Substitutions in a nanobody designed against a Salinisphaera acyl carrier protein

The target was an acyl carrier protein from Salinisphaera.

Target sequence: MNEQLRSVIADALDLEPAEVTPELTRGSDAVAWDSMGHLRLITAVEETFDIRLSMDEIEGITTAAELDGCVTTHTANK

Starting nanobody, numbered sequentially rather than by an antibody scheme: QVQLVESGGGSVQAGGSLRLSCAASGVTSIITIMGWFRQAPGKQREFVAAIIVARGYPYYADSVKGRFTITRDNAKNTMYLQMDSLKPEDTAVYYCNANTKAPGEPVPGYWGQGTQVTVSS

In silico complex, binder last:
Amino acid sequence: MNEQLRSVIADALDLEPAEVTPELTRGSDAVAWDSMGHLRLITAVEETFDIRLSMDEIEGITTAAELDGCVTTHTANK
Amino acid sequence: QVQLVESGGGSVQAGGSLRLSCAASGVTSIITIMGWFRQAPGKQREFVAAIIVARGYPYYADSVKGRFTITRDNAKNTMYLQMDSLKPEDTAVYYCNANTKAPGEPVPGYWGQGTQVTVSS
Repeated sequence: MNEQLRSVIADALDLEPAEVTPELTRGSDAVAWDSMGHLRLITAVEETFDIRLSMDEIEGITTAAELDGCVTTHTANK
Repeated sequence: QVQLVESGGGSVQAGGSLRLSCAASGVTSIITIMGWFRQAPGKQREFVAAIIVARGYPYYADSVKGRFTITRDNAKNTMYLQMDSLKPEDTAVYYCNANTKAPGEPVPGYWGQGTQVTVSS
């Protein structure tokens, strides 16, 4: 998983970097990745990587691994 | 500091409509997200809808999709929640919330004082 992305996720969700695993899941018992946490995370990712996620991606991303895949795809298309 | 003031709450019968407003003042940084939450008696505050301001992306809880519409007037720093086809289970105090780019901003952002919405059967 991209280390810059790990840091962005940690900051947006108020987690330690070690808590950001690829399996980290939105809406799980694990913490701050609720609806507003998700929107904070999306805005931070779009700004950090200078990318624009689609509506389907924003609504459909549920794990850190899925977000990493989207970031990889969008940054490769630059 | 950011201050949020909700208005437009009231009482309505099931099937009716209300439009909530949230006016933001004291904004010294760019507002990135604005949203609506609600809290019914004896329940935890729950997410209703939000808008990513820069993109105009509306995002809704499943329970309100198709019935509620969130919009924003950039010129007035004002957000609206159009609530149609209201049900008794929509009864709650509705709070607006805003997040900015400011470093050190509180994690949950800034909150309004709330406006009561009551839907009678």

All structures and binding outcomes described here were predicted by computation, and none was measured.

The first candidate carried R55Y in CDR2 of the binder and scored below the starting design, which remained the reference (the best design so far). R55 had formed a salt bridge with target E46 and a hydrogen bond to the backbone of target L53, while lying against the like-charged target R52. The variant could not be placed reliably, so the loss of those polar interactions was only a possible explanation.

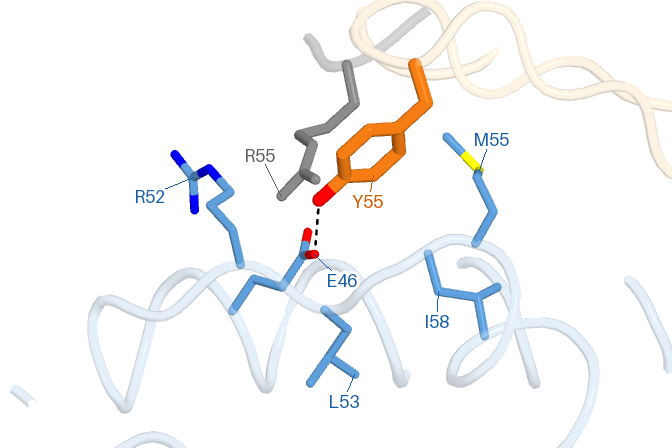
R55Y near target E46, R52 and L53, with the old side chain in gray, the new one in orange and target residues in blue. Each close-up shows one of several predicted models, with close polar atoms joined by dashes; the description keeps to bonds found in a majority of the models.

The CDR1 substitution I33K was predicted to destabilize the complex severely. In the reference, I33 rested against target M36, L39 and R40. No dependable binding geometry emerged with lysine, plausibly because it brought a positive charge to a largely nonpolar patch bordered by an arginine.

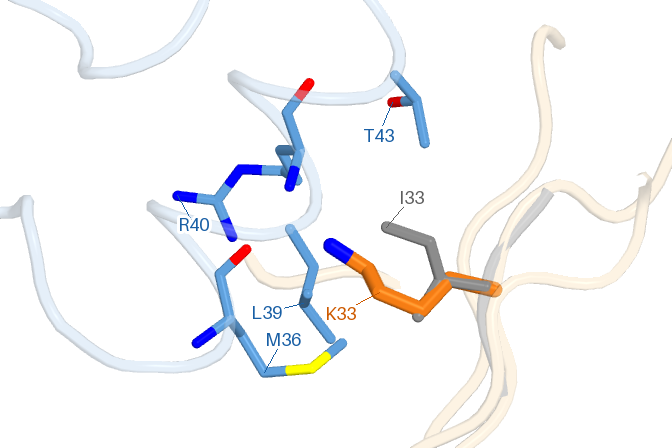
I33K, with the variant laid onto the reference pose, beside target M36, L39, R40 and T43.

A candidate combining R55Y and P58T in CDR2 with K101R in CDR3 was inferior by the score. Besides the interactions of R55, the substitutions put at stake the contact of binder P58 with target M55 and the salt bridge from binder K101 to target E47. The resulting pose was uncertain. Because R55Y had been unfavorable alone, little could be concluded about its companions.

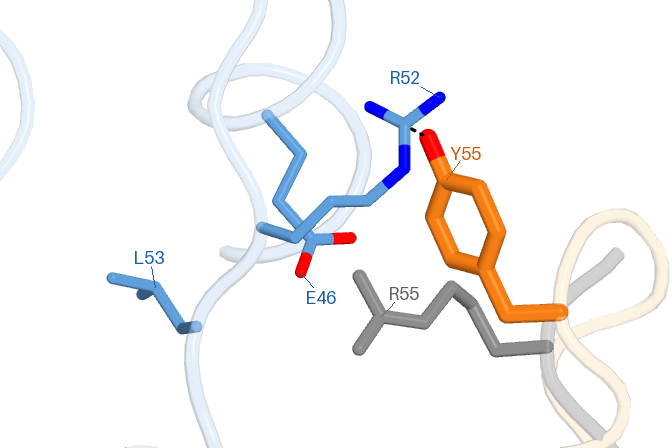
R55Y in the combined candidate, with target E46, R52 and L53.

With I52L, P58K and Y59V, all in CDR2, predicted affinity rose, and this candidate became the reference. Binder Y59 had hydrogen-bonded to target R26 and contacted target L39 and E59, whereas valine kept only the nonpolar contact with L39. Binder I52 had also rested on L39, but leucine merely grazed target L39, I42 and T43, and K58 found no consistent partner. Nearby, binder T32 met target T43, and binder Y57 exchanged its hydrogen bond to the target L53 backbone for packing against target L39 and E59. This repacking may have helped, although the comparison did not isolate any substitution.

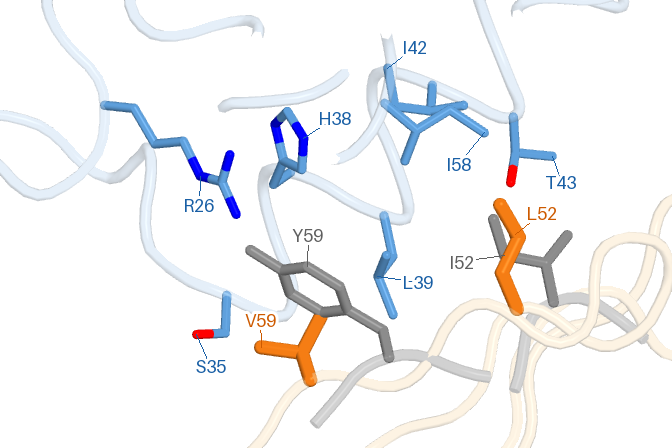
Y59V and I52L among target R26, S35, L39, I42 and T43.

K101R alone left the score essentially unchanged and was not carried forward. Arginine preserved the salt bridge to target E47 and also lay against that residue, suggesting that either positive side chain served about equally well in this setting.

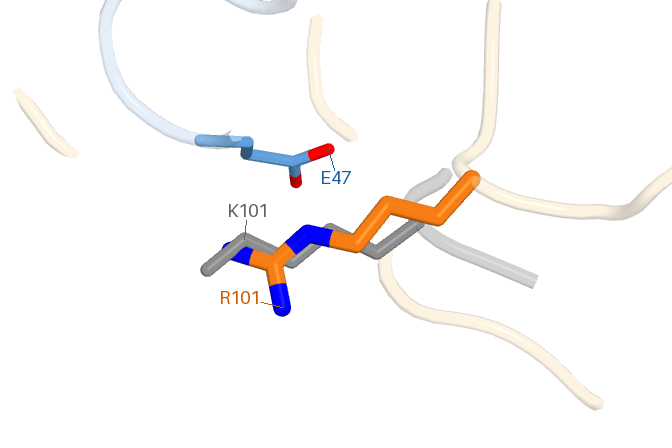
K101R beside target E47.

The reversion V59Y scored below the reference. Valine had been seated against target L39, while the restored tyrosine only brushed target R26 and S35 and did not recover its original hydrogen bond. This single change supported a contribution from valine to the earlier gain, probably because a compact nonpolar side chain fitted better beside L39.

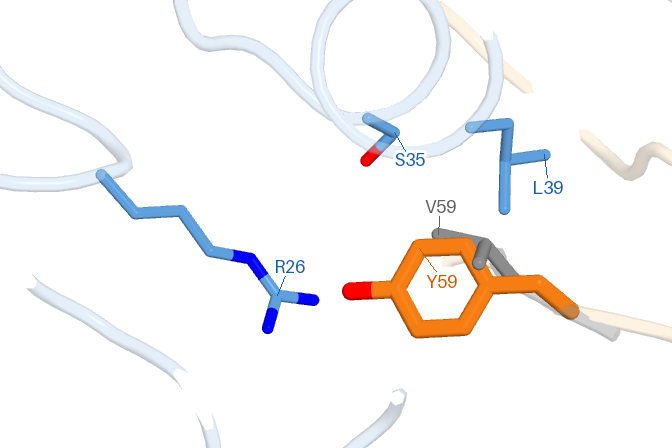
V59Y with target R26, S35 and L39.

Predicted affinity fell when L52I, K58T and V59Y were introduced together. The binder shifted on the target: Y59 lay against target M55 and I58, T58 lightly touched target M55, and I52 had no persistent contact. Binder Y57 lost its packing with target L39 and M55, and binder R55 lost its hydrogen bond to the target L53 backbone. The tyrosine, already unfavorable alone, may have accounted for part of the decline.

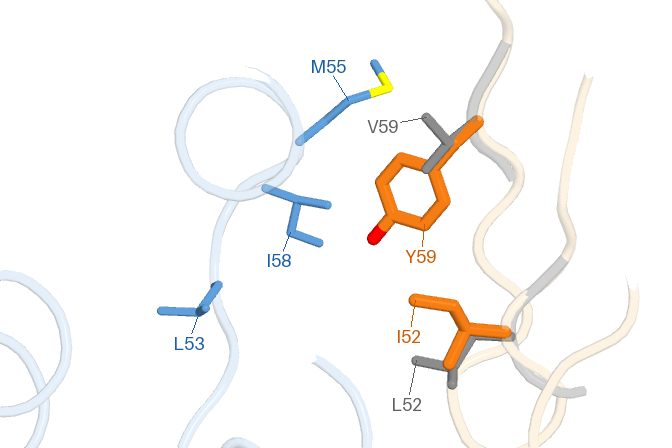
V59Y and L52I near target L53, M55 and I58, with the previous binder laid onto the new pose.

The candidate bearing I33M, L52I and Y57E scored far below the reference. Binder I33 had covered target M36, L39 and R40, and the ring of Y57 had spanned target L39, M55, I58 and E59. No trustworthy pose was obtained. Exchanging that ring for a carboxylate near nonpolar residues and the acidic E59 was a plausible cause, but its effect could not be separated from the others.

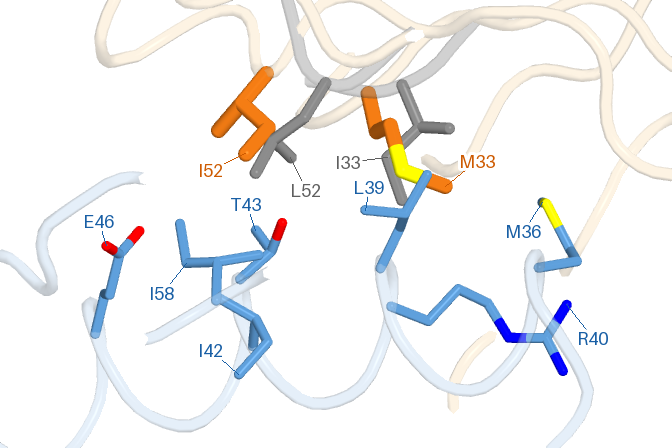
I33M and L52I with target M36, L39, R40, I42 and T43.

The single CDR2 substitution Y57V was predicted to destabilize the complex. Valine still reached target M55 and I58 but no longer met L39 or E59, and a new contact between binder N99 and target R40 evidently did not compensate. Nonpolar character alone thus seemed insufficient at a position where the broad tyrosine ring had bridged separate parts of the target surface.

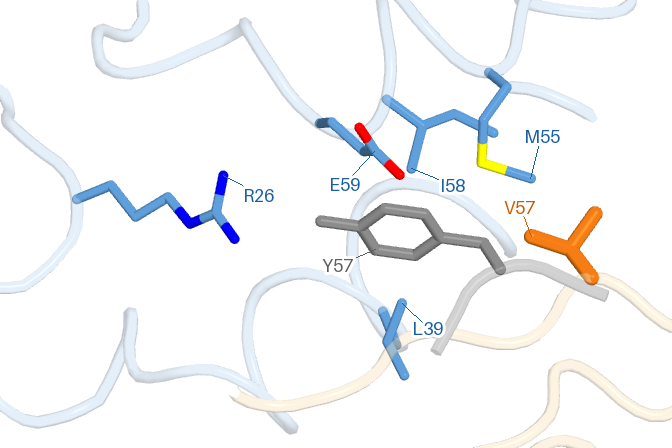
Y57V with target L39, M55, I58 and E59.

Combining Y57N and V59A in CDR2 with N99V in CDR3 gave a candidate that was markedly inferior by the score. Its placement on the target was unresolved. Binder N99 had only skimmed target M36, whereas Y57 and V59 had both leaned on target L39. Shrinking these CDR2 side chains probably removed useful packing, though the individual effects remained unknown.

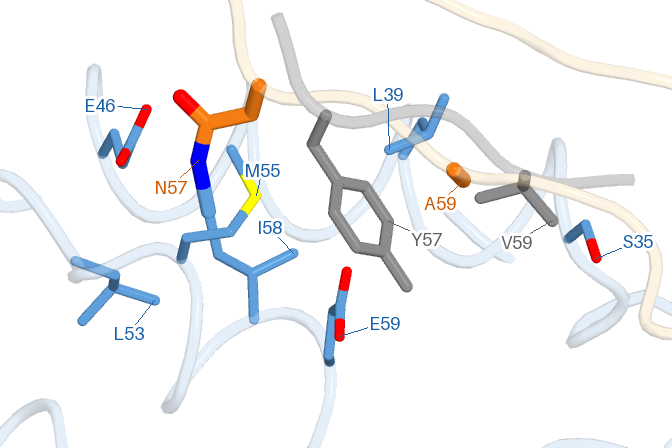
Y57N and V59A near target S35, L39, M55, I58 and E59.

R55F lowered predicted affinity. Phenylalanine lay against target R52, M55 and I58 but could form neither the salt bridge to target E46 nor the hydrogen bond to the target L53 backbone. Binder I33 gained contact with target T43, while binder Y57 lost target M55. Aromatic packing and relief of the repulsion from target R52 apparently did not repay these losses.

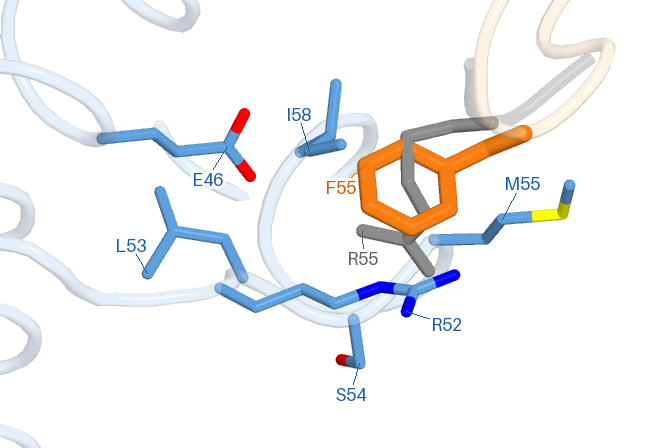
R55F with target E46, R52, L53, M55 and I58.

A candidate with I33V in CDR1, I51N in CDR2 and K101Y in CDR3 scored below the reference. The shorter V33 retained target M36 and L39 but lost R40. Y101 gave up the salt bridge to target E47, instead lying against target A44 and E47 and hydrogen-bonding to target T48. Binder position 51 stayed in marginal contact with target L39, and binder N99 gained contact with target R40. Either the reduced reach at 33 or the lost charge at 101 could have mattered, as could an effect of N51 within the binder itself.

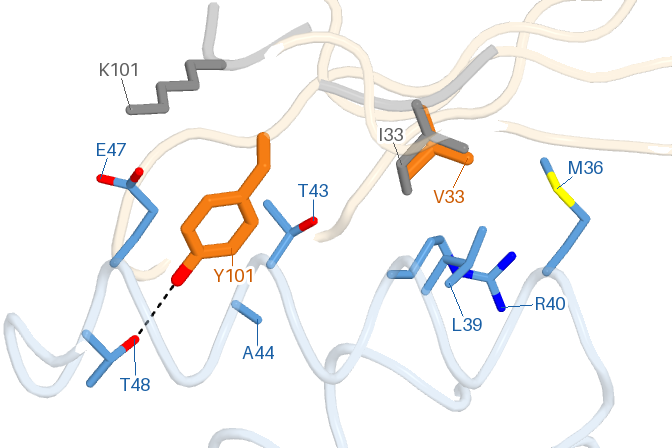
I33V and K101Y with target M36, L39, R40, A44, E47 and T48.

N99E in CDR3 was predicted to stabilize the complex and was carried into the reference. Where asparagine had made only glancing contact with target M36, glutamate settled against it and formed a salt bridge with target R40. Binder L52 also gained contact with target I42. The longer, acidic side chain probably helped by supplying a countercharge for R40 at the edge of the nonpolar patch.

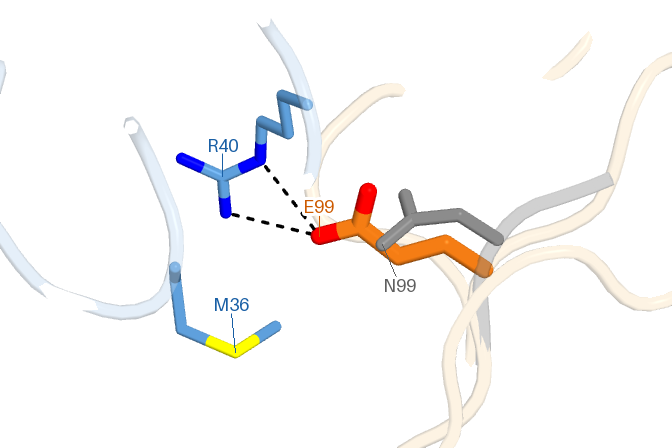
N99E beside target M36 and R40.

The R55K candidate was superior by the score and became the reference in turn. Lysine kept both the salt bridge to target E46 and the hydrogen bond to the target L53 backbone, and it added packing against target I58, although binder L52 lost its contact with target I42. The benefit may have come from a slender, flexible chain that reached I58 without sacrificing the polar interactions.

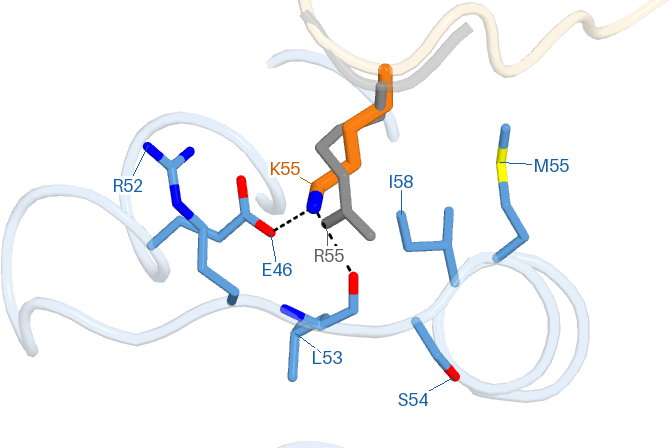
R55K with target E46, R52, L53 and I58.

With K55Y, predicted affinity fell. Tyrosine hydrogen-bonded to target E46 and lay against target E46, R52, M55 and I58, but the salt bridge and the backbone hydrogen bond were gone. Binder Y57 also lost a hydrogen bond that it made to target E59 in the reference. As with phenylalanine, a ring at 55 appeared to disturb the neighboring Y57 despite making extensive contact itself.

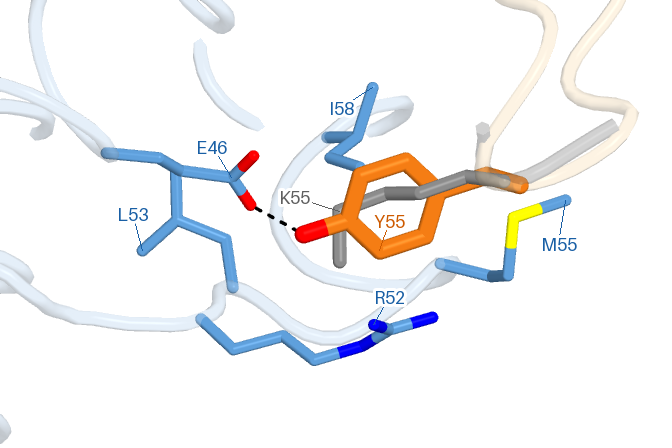
K55Y with target E46, R52, L53, M55 and I58.

The combination of L52I, K55E and K101R scored above the reference and was adopted. Binder I52 contacted target L39, I42 and T43, where leucine had reached only L39. R101 lay against target A44, whereas K101 had by this stage lacked a stable partner, and binder I33 traded target M36 for T43. E55 contacted target R52 and I58 but lost the lysine's polar interactions and sat near the like-charged target E46, so its contacts did not readily explain the gain. Fuller packing at 52 may have outweighed that cost, but neither L52I nor K55E was tested alone, and K101R had been neutral in an earlier setting.

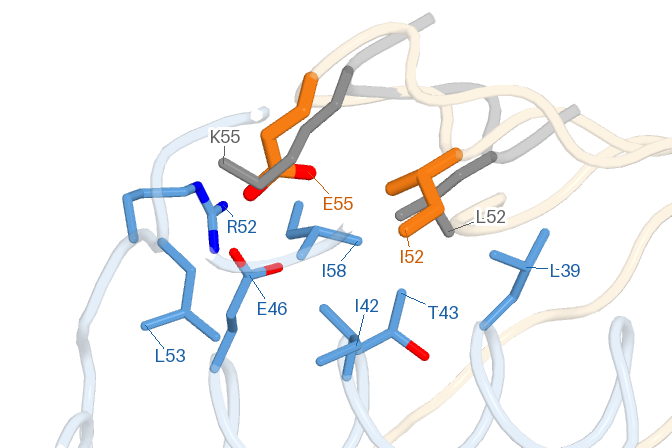
K55E and L52I with target L39, I42, T43, E46, R52 and I58.

This last candidate was the best overall, scoring far above the starting design with a confidently predicted interface. It differed from the start by R55E, P58K, Y59V, N99E and K101R, position 52 having returned to isoleucine.

Final sequence: QVQLVESGGGSVQAGGSLRLSCAASGVTSIITIMGWFRQAPGKQREFVAAIIVAEGYKVYADSVKGRFTITRDNAKNTMYLQMDSLKPEDTAVYYCNAETRAPGEPVPGYWGQGTQVTVSS

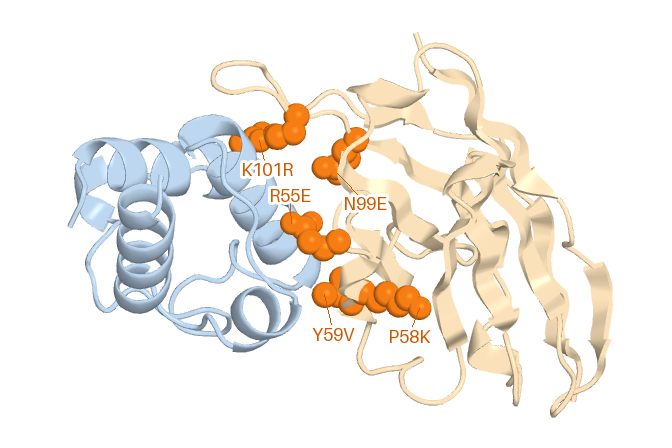
The final complex, with the target in pale blue, the binder in pale orange and side chains that differ from the start as orange spheres.

Taken together, the predictions favored nonpolar coverage of the helical target surface around M36, L39, I42 and T43, extending to M55 and I58. Binder I33 and I52 supplied branched aliphatic side chains, supported by T32 and by framework F37 and F47, the latter three never having been varied. Single substitutions favored a broad tyrosine over valine at 57, a compact valine over tyrosine at 59, and glutamate at 99 to pair with target R40. Position 55 accommodated flexible, charged side chains: lysine outscored arginine, and glutamate appeared only within a favorable combination, indicating that the salt bridge to target E46 was dispensable there. Lysine and arginine were comparable at 101, and no preference was isolated at 58. The predictions argued against lysine at 33, aromatic rings at 55 or 59, and a smaller side chain at 57.